User: The target is the molybdopterin synthase sulfur carrier subunit from Pseudomonadota: MAKVVFTSGFARRYTGGVREFEVEAKNLRGVLKAMDALFPGLGAHLEEETTVAINGEYHETGYFQPVPPGAEVFFIPRIEGG

The starting antibody Fv is: VH: DVQLQESGPSLVKPSQTLSLTCSVTGDSITRQKWSWIRKFPGNRLEYMGYVYPGGETDYNPSLKSRISITRDTSKNQYYLDLNSVTTEDTATYYCANGRGEYWGQGTLVTVSA VL: DIVLTQSPATLSVTPGNSVSLSCRASQSVGTSLHWYQQKSHESPRLLIKYASTLMSGIPSRFSGSGSGTDFTLSINSVETEDFGMYFCQQRSWDSATFGGGTKLEIK

The predicted pose of the binder on its target:
């Protein structure tokens, strides 16, 4: 199981304000799939609007990045120009 | 200034492999996901597949047995191979980034004996 | 698989009038629904992302609305440059589906 965490603002927009979820996933792609199943369309928002920290280590690419059992997966909104 | 350009043959015989190249300028192909899309006669658009920043792929299930998308990061190019084509694969083929913000001009590929 | 149904298939309009184009999804896509314009001999052009966000450089007469399964593209005061095909697209992070399109033509 992995613990998925969102910022308050992101959660308000997309998850009804719920900031934390437990999901079964082996990699980031599995996390996106699980969140998309709970909230249709969320996987695309996560891909396009966030950066991710897995146990505090930031990743900019690679949705096949491994997620160790018990990991914390924190999605942080990116600031995008244009 | 991201720009995409499709290239490859305009005529392919049935049962052969359709092979196309997308050349990308203005950004590295490792920075986002990239797609192939085709438009059939009659204006139907079909998503074919993605290649991700890490090189992994996801394909339209209807094509999964016949499609391969690969890339060469040193050339900043990605490729479409579609095996065992029939006349029903006649279409205009586009490359595009995953968000659909940038598209190539499209290339018509006719499958005919 | 998610099926997108666009209606009407063809919409004839006199320039200056307003129109609405419909896209209906077979299951919820949240707000992950996007609109493209394609004119003859051109590549598709992204007009609206995520149901309602107008892309930079797209005239303000275009707008989008909807969520879940029912989506609308509106064009207020159609101009002659607006004639062509309009497609909706859903995107999940690993796949995409297009609607069958609506042809917007001069009446």
């Amino acid at each position: 199981m992995a613990k998925v965490v969102f910022t308050s603002g992101f959660a308000r927009r997309y998850t009804g304000g719920v900031r934390e979820f437990e999901v079964e996933a082996k990699n980031l792609r599995g996390v996106l799939k699980a969140m998309d199943a709970l909230f249709p369309g969320l996987g695309a928002h996560l891909e396009e609007e966030t950066t991710v920290a897995i146990n505090g280590e930031y990743h900019e690419t690679g949705y096949f990045q491994p997620v160790p059992p018990g990991a914390e997966v924190f999605f942080i909104p990116r600031i995008e120009g244009g | 200034d991201v720009q995409l350009q499709e290239s490859g043959p305009s005529l392919v015989k049935p049962s052969q492999t359709l092979s196309l190249t997308c050349s990308v300028t203005g950004d590295s192909i490792t920075r986002q996901k990239w797609s192939w899309i085709r438009k059939f006669p009659g204006n139907r658009l079909e998503y074919m597949g993605y290649v991700y920043p890490g090189g992994e792929t996801d394909y339209n299930p209807s094509l999964k047995s016949r499609i391969s998308i690969t890339r060469d990061t040193s050339k900043n190019q990605y490729y479409l191979d579609l095996n065992s084509v029939t006349t029903e694969d006649t279409a205009t083929y586009y490359c595009a980034n995953g968000r659909g913000e940038y598209w190539g001009q499209g290339t018509l590929v006719t499958v005919s004996a | 698989d998610i099926v997108l149904t666009q209606s009407p298939a063809t919409l004839s309009v006199t320039p200056g009038n307003s129109v609405s184009l419909s896209c209906r999804a077979s299951q919820s896509v949240g707000t992950s629904l996007h609109w493209y314009q394609q004119k003859s001999h051109e590549s598709p052009r992204l007009l609206i992302k995520y149901a309602s966000t107008l892309m930079s450089g797209i005239p303000s007469r275009f707008s989008g609305s909807g969520s879940g399964t029912d989506f609308t593209l509106s064009i207020n005061s159609v101009e002659t440059e607006d004639f062509g095909m309009y497609f909706c697209q859903q995107r999940s992070w690993d796949s995409a589906t297009f609607g069958g399109g609506t042809k917007l033509e001069i009446k």

Where is the site?

Expert: It spans the target's helical residues Arg29, Leu32, Lys33, Asp36, Gly43 to His45 and Glu47 to Glu49, with loop residues including Pro40, Gly41, Tyr63 and Phe64. All structures and outcomes here come from computation, not from measurement. Numbering runs sequentially along each chain, not by an antibody scheme, and residues without a heavy-chain or light-chain label are the target's. Each round is compared with the parent sequence, the best design so far.

User: The first round makes light-chain p.Ser28Ile, p.Thr31His and p.Trp93Lys. The serine touches Pro40, the threonine hydrogen-bonds to His45, and the tryptophan lies against Arg29, Leu32, Lys33, Asp36 and Gly43. Is the effect on affinity positive, negative, or null?

Expert: Null, as predicted, so the parent sequence stays. The isoleucine still touches Pro40, the histidine has no steady partner, and the lysine pairs with Asp36. The antibody shifts, gaining salt bridges to Glu48 and Glu49 that may offset the lost packing.

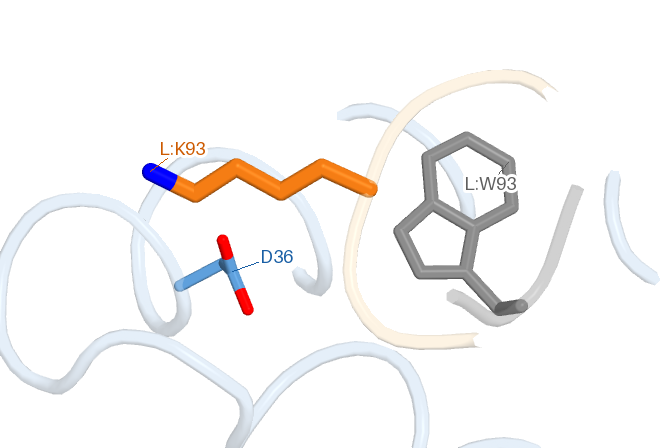
Light-chain p.Trp93Lys near Asp36, with the old binder laid onto the new pose, the old side chain gray, the new orange and target residues blue. Here and below, any dashes link polar atoms that lie close in one sampled model; the description keeps to bonds found in a majority of the models.

User: Take heavy-chain p.Tyr52Lys with light-chain p.Gly30Leu and p.Tyr50Trp. The heavy-chain tyrosine rests on Phe64, the glycine grazes Pro40, and the light-chain tyrosine contacts His45 and hydrogen-bonds to Glu48 and the Ala44 backbone. By your best estimate, does this strengthen, weaken or preserve binding?

Expert: Weakens, by this estimate. No reliable placement emerges, so contacts cannot show which substitution is responsible.

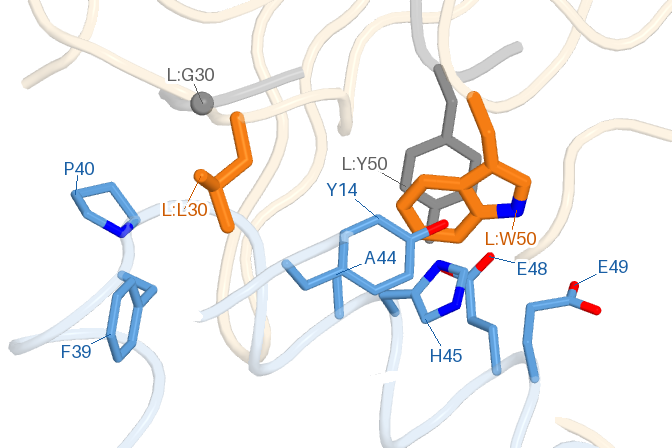
Light-chain p.Tyr50Trp and p.Gly30Leu near Pro40, Ala44, His45, Glu48 and Glu49.

User: Light-chain Ser32 brushes Gly41 and Ala44, and light-chain Arg91 forms a salt bridge with Glu48. I'm worried p.Ser32Thr with p.Arg91Lys might wreck binding. Should I be?

Expert: No, the pair is predicted to enhance it, and becomes the parent sequence. The threonine settles against Gly41, and light-chain Trp93 reaches Glu47, though the lysine loses the bridge and only skims Ala44. Threonine's extra methyl may fill space beside the glycine, but the substitutions are not tested separately.

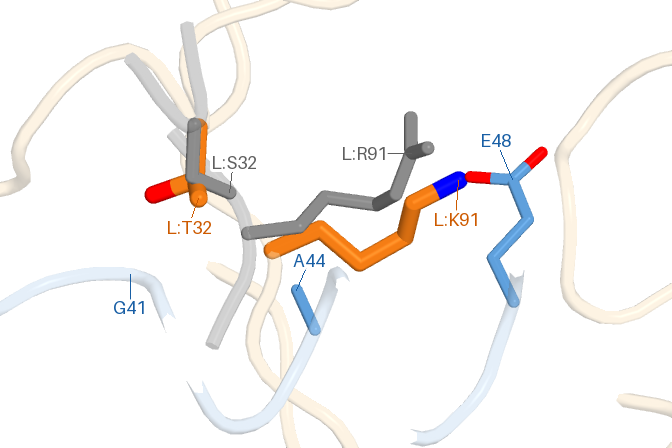
Light-chain p.Ser32Thr and p.Arg91Lys near Gly41, Ala44 and Glu48.

User: What about heavy-chain p.Asp58Asn and p.Arg99Tyr with light-chain p.Thr31Arg? The aspartate pairs with Arg29, the arginine hydrogen-bonds to the Glu48 backbone near the like-charged Arg78, and the threonine grazes His45. Positive, negative, or null?

Expert: Negative, in the prediction. The asparagine hydrogen-bonds to Tyr63, the tyrosine leans on Glu48, and the new arginine finds no steady partner. These contacts may not repay the lost salt bridge and backbone bond.

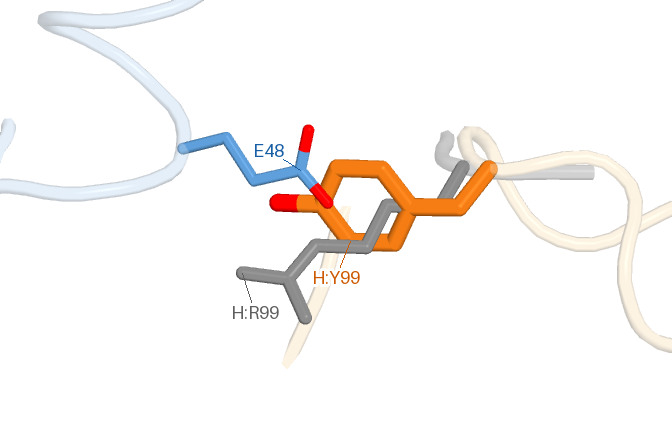
Heavy-chain p.Arg99Tyr beside Glu48.

User: Heavy-chain Lys33 pairs with Glu47, and light-chain Gly30 lies lightly against Pro40. Do p.Lys33Asn and p.Gly30Val there strengthen, weaken or preserve binding?

Expert: They weaken it greatly, by this estimate, leaving no dependable pose. Asparagine is shorter and uncharged, so losing the Glu47 bridge is a plausible cause, though the valine could also crowd its loop.

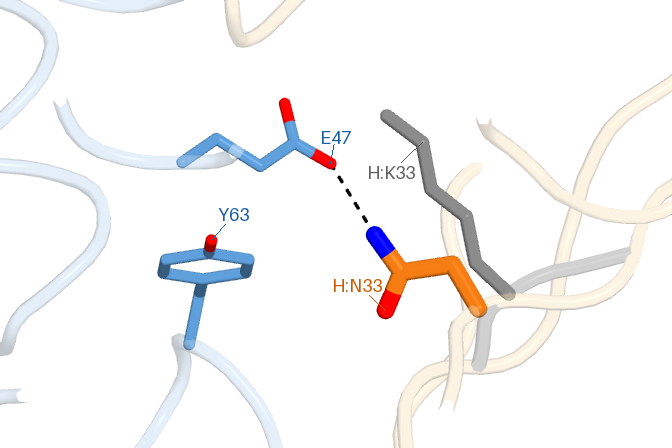
Heavy-chain p.Lys33Asn near Glu47 and Tyr63.

User: Heavy-chain Glu56 rests on Phe64, and light-chain Ser28 just reaches Pro40. Should I worry about p.Glu56Gln with p.Ser28Ala?

Expert: Yes, binding is predicted to worsen. Both new residues keep the old contacts, which leaves the decline unexplained.

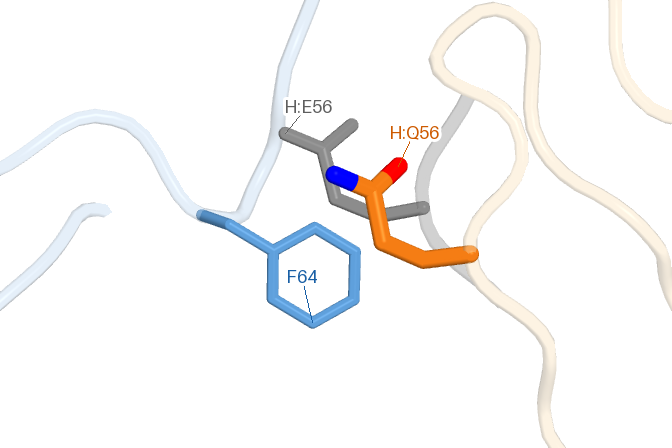
Heavy-chain p.Glu56Gln beside Phe64.

User: This round combines heavy-chain p.Tyr52Ile, at the Phe64 contact, with light-chain p.Thr32Asn, at the Gly41 contact. Is the effect positive, negative, or null?

Expert: Strongly negative, as modelled. The isoleucine moves to Gly62 and Tyr63, the asparagine only brushes Gly41 and Ala44, and light-chain Asp94 loses its bridge to Arg29. New heavy-chain contacts with Tyr63 and the Phe64 backbone apparently fail to compensate.

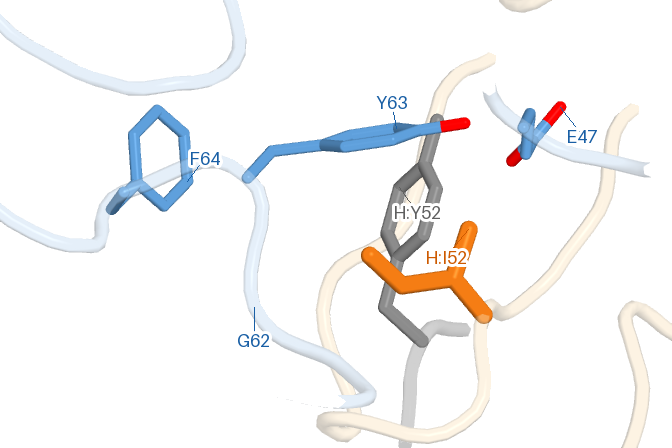
Heavy-chain p.Tyr52Ile near Glu47, Gly62, Tyr63 and Phe64.

User: Heavy-chain Asp58 pairs with Arg29, while light-chain Tyr50 touches His45 and hydrogen-bonds to Glu48. What is your estimate for p.Asp58Tyr with p.Tyr50Phe?

Expert: Weaker predicted binding. The new tyrosine has no steady contact, and the phenylalanine lies against His45 and Glu49 with no hydroxyl to donate a hydrogen bond. Light-chain Lys91 gains a bridge to Glu48, but heavy-chain Arg99 loses its backbone bond there. The lost polar contacts probably outweigh the gain.

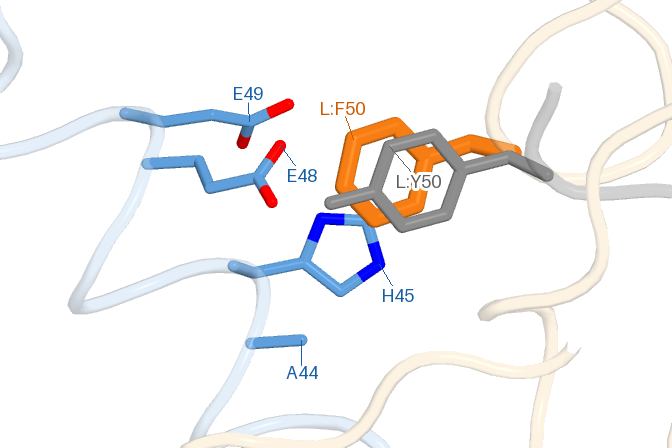
Light-chain p.Tyr50Phe near Ala44, His45, Glu48 and Glu49.

User: Consider heavy-chain p.Tyr52His with light-chain p.Lys91Arg and p.Ser92His. The tyrosine sits on Phe64, the lysine skims Ala44, and the serine has no steady partner. Might this wreck binding?

Expert: No, it is expected to enhance it, and all three enter the parent sequence. Heavy-chain His52 hydrogen-bonds to Arg29 and touches Gly62, light-chain Arg91 restores the Glu48 bridge, and light-chain His92 brushes Asp36, Ala44 and Glu47. The added polar contacts plausibly help, though no substitution can be credited alone.

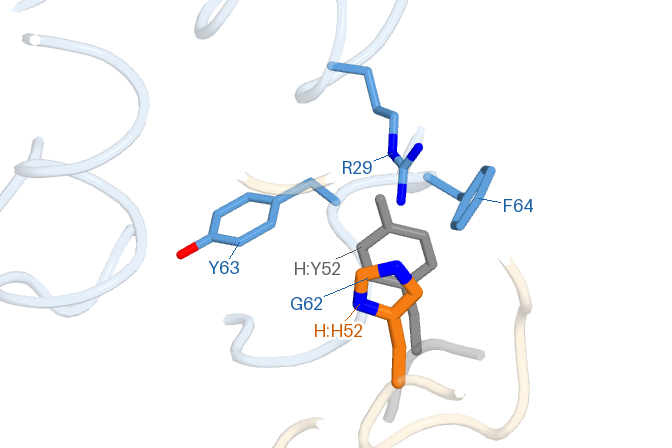
Heavy-chain p.Tyr52His near Arg29, Gly62, Tyr63 and Phe64.

User: Now heavy-chain p.Asp58Thr joins light-chain p.Tyr50Thr and p.Asp94Gly. The heavy-chain aspartate pairs with Arg29, the light-chain one grazes it, and the tyrosine contacts His45 and hydrogen-bonds to Glu48. Positive, negative, or null?

Expert: Negative by a large predicted margin. The antibody shifts and loses its packing on Pro40, Gly41 and Gly62. Heavy-chain Thr58 skims Phe64, light-chain Thr50 touches Glu48, and the glycine's backbone bonds to Tyr63. Removing the acids near Arg29 along with an aromatic ring may loosen both sides of the site.

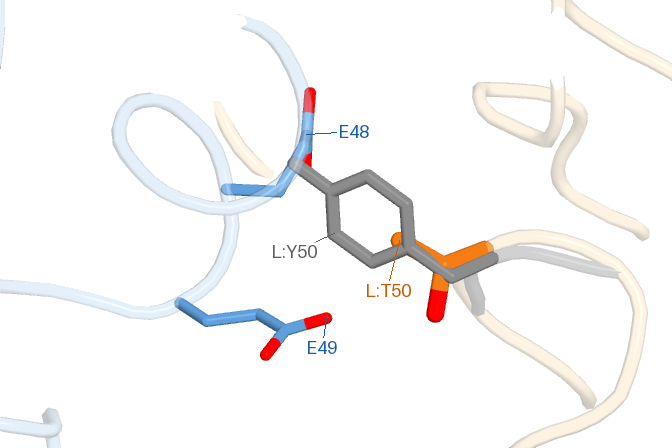
Light-chain p.Tyr50Thr near Glu48 and Glu49, with the old binder laid onto the new pose.

User: Light-chain Ser28 touches Pro40, light-chain Thr32 fits against Gly41 and Ala44, and light-chain Arg91 pairs with Glu48. Do p.Ser28Trp, p.Thr32His and p.Arg91Tyr strengthen, weaken or preserve binding?

Expert: They weaken it sharply, by this estimate, and no convincing pose remains. The rings may be too bulky here, and tyrosine cannot replace the arginine's charge.

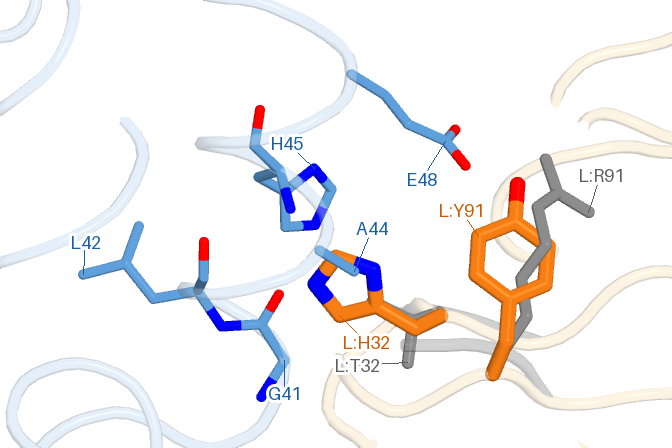
Light-chain p.Thr32His and p.Arg91Tyr laid onto the earlier pose, near Gly41, Ala44 and Glu48.

User: Should I worry about heavy-chain p.Gly54Ser with light-chain p.Thr31Val and p.Trp93Leu? The glycine grazes Thr61, the threonine hydrogen-bonds to His45, and the tryptophan covers Leu32, Lys33, Asp36, Gly43 and Glu47.

Expert: Yes, binding is predicted to worsen greatly, with the placement uncertain. Valine lacks the hydroxyl, and leucine offers neither tryptophan's broad face nor the charge with which lysine reaches Asp36 in the first round. The serine may contribute too.

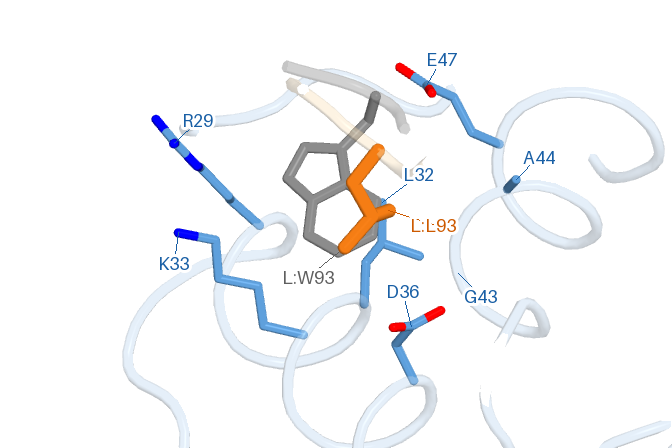
Light-chain p.Trp93Leu near Leu32, Lys33, Asp36, Gly43 and Glu47.

User: Take heavy-chain p.His52Gln and p.Glu56Asn with light-chain p.Thr32Met. The histidine contacts Arg29 and Gly62, the glutamate Phe64, and the threonine Gly41 and Ala44. Positive, negative, or null?

Expert: Strongly negative in the prediction, without a trustworthy pose. Glutamine may not reproduce the ring's fit, or methionine may be too long, but the causes cannot be separated.

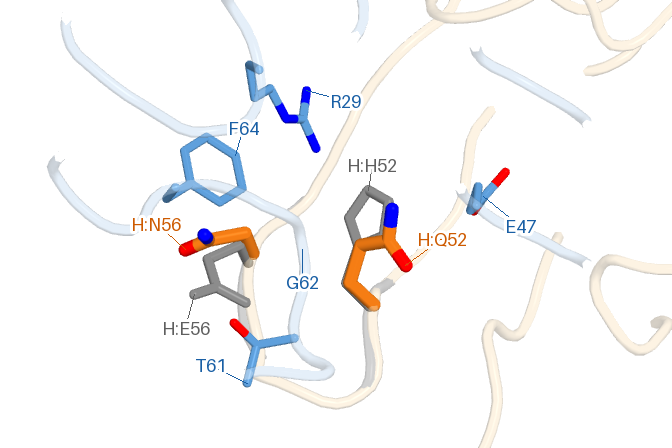
Heavy-chain p.His52Gln and p.Glu56Asn laid onto the earlier pose, near Arg29, Gly62 and Phe64.

User: What is your estimate for heavy-chain p.Gly54Asn, which replaces a faint Thr61 contact, with light-chain p.Thr32Phe, at the Gly41 and Ala44 contact?

Expert: Much weaker predicted binding, with no settled placement. Every residue larger than threonine at light-chain position 32 accompanies a large drop, suggesting little room there. Replacing the glycine might also strain its heavy-chain loop.

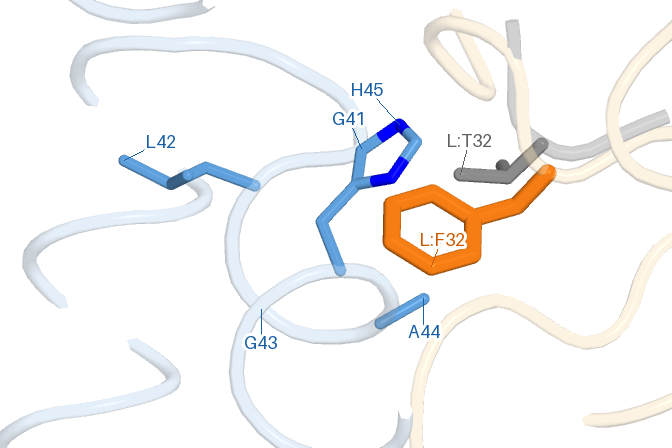
Light-chain p.Thr32Phe laid onto the earlier pose, near Gly41, Ala44 and His45.

User: Heavy-chain Lys33 pairs with Glu47, and heavy-chain Arg99 bonds to the Glu48 backbone near Arg78. Could p.Lys33Ser with p.Arg99Tyr wreck binding?

Expert: Yes, it is predicted to worsen severely, with no reliable pose. Both remove positive charge facing an acidic stretch. An earlier design with this tyrosine still docks, whereas neither design lacking the lysine does so convincingly, which points toward the Glu47 bridge.

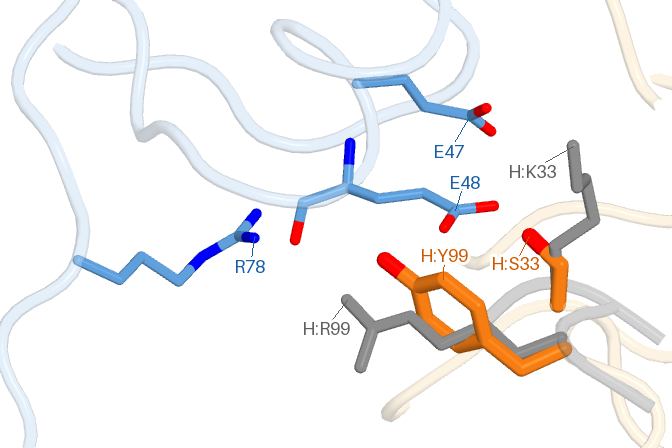
Heavy-chain p.Arg99Tyr and p.Lys33Ser laid onto the earlier pose, near Glu47, Glu48 and Arg78.

User: Heavy-chain Gln32 has no steady target contact, while light-chain Tyr50 touches His45 and hydrogen-bonds to Glu48. Is p.Gln32Gly with p.Tyr50Trp positive, negative, or null?

Expert: Positive, as predicted, and both join the parent sequence. The tryptophan spreads over Ala44, His45, Glu48 and Glu49 and hydrogen-bonds to Glu49. Heavy-chain His52 and light-chain Trp93 gain packing on Tyr63. The broader ring probably helps, though the glycine, still without a partner, could act indirectly. The second round's decline with this tryptophan may therefore reflect its companions or its different parent sequence.

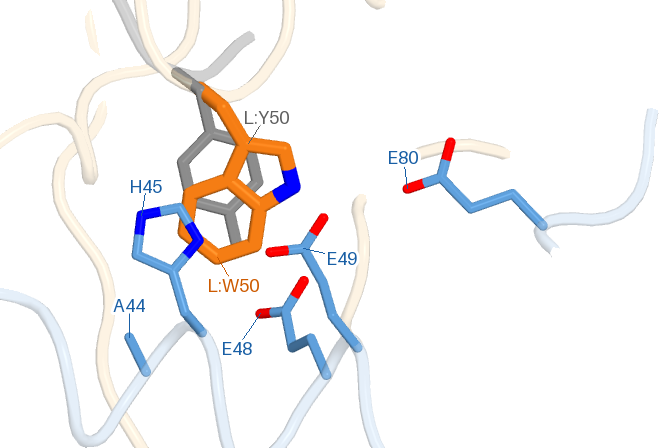
Light-chain p.Tyr50Trp near Ala44, His45, Glu48, Glu49 and Glu80.

User: Light-chain Thr32 fits against Gly41 and Ala44, and light-chain Ala96 has no steady partner. Do p.Thr32Ser and p.Ala96Ser strengthen, weaken or preserve binding?

Expert: They weaken it, by this estimate. Light-chain Ser32 only brushes Ala44, and light-chain Ser96 stays out of steady contact. This again suggests that threonine's methyl fills useful space.

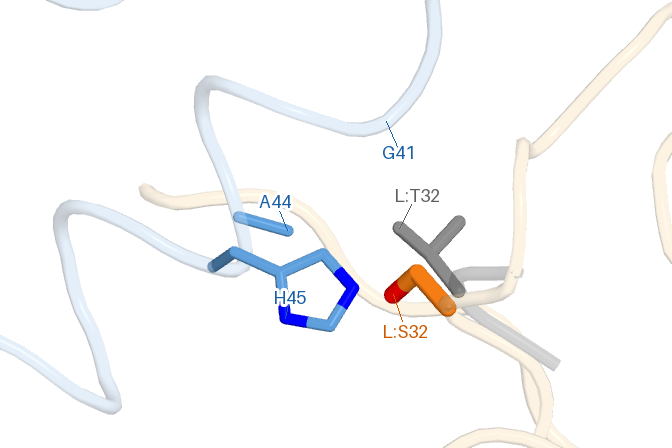
Light-chain p.Thr32Ser near Gly41, Ala44 and His45.

User: Which design comes out best overall?

Expert: The one carrying heavy-chain p.Gln32Gly and p.Tyr52His with light-chain p.Ser32Thr, p.Tyr50Trp and p.Ser92His. It is predicted to bind far better than the start, with moderate confidence in its interface.

Its sequence is: VH: DVQLQESGPSLVKPSQTLSLTCSVTGDSITRGKWSWIRKFPGNRLEYMGYVHPGGETDYNPSLKSRISITRDTSKNQYYLDLNSVTTEDTATYYCANGRGEYWGQGTLVTVSA VL: DIVLTQSPATLSVTPGNSVSLSCRASQSVGTTLHWYQQKSHESPRLLIKWASTLMSGIPSRFSGSGSGTDFTLSINSVETEDFGMYFCQQRHWDSATFGGGTKLEIK

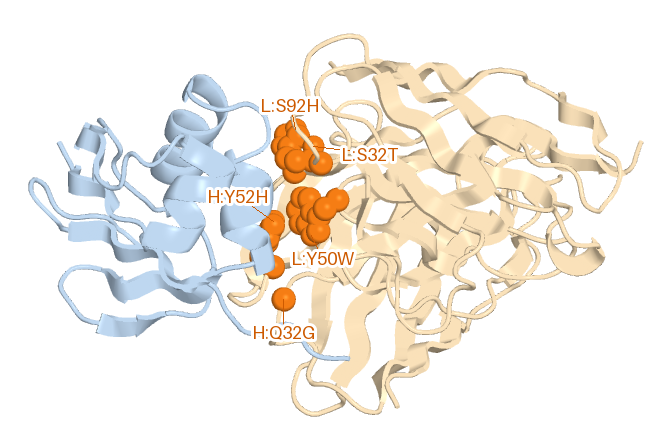
The final complex, with the target pale blue, the binder pale orange and side chains that differ from the start as orange spheres.

User: What does this target want from a binder?

Expert: The predictions favor complementary charges: heavy-chain Lys33 against Glu47, light-chain Arg91 and heavy-chain Arg99 at Glu48, and heavy-chain Asp58 and light-chain Asp94 against Arg29. They favor broad rings on the helices, with light-chain Trp93 across Leu32, Lys33 and Asp36, and light-chain Trp50 covering Ala44 and His45 while hydrogen-bonding to Glu49. A compact polar ring, heavy-chain His52, suits Tyr63 and Phe64, with heavy-chain Glu56 alongside. Small side chains suit the rest: light-chain Thr32 against Gly41 and Ala44, and light-chain Thr31 bonding to His45.

They disfavor neutralizing heavy-chain Lys33 or Asp58, enlarging or trimming light-chain Thr32, removing the hydrogen-bond donor at light-chain position 50, and replacing the glycines at light-chain position 30 and heavy-chain position 54. Since substitutions always come in groups, each preference is an inference.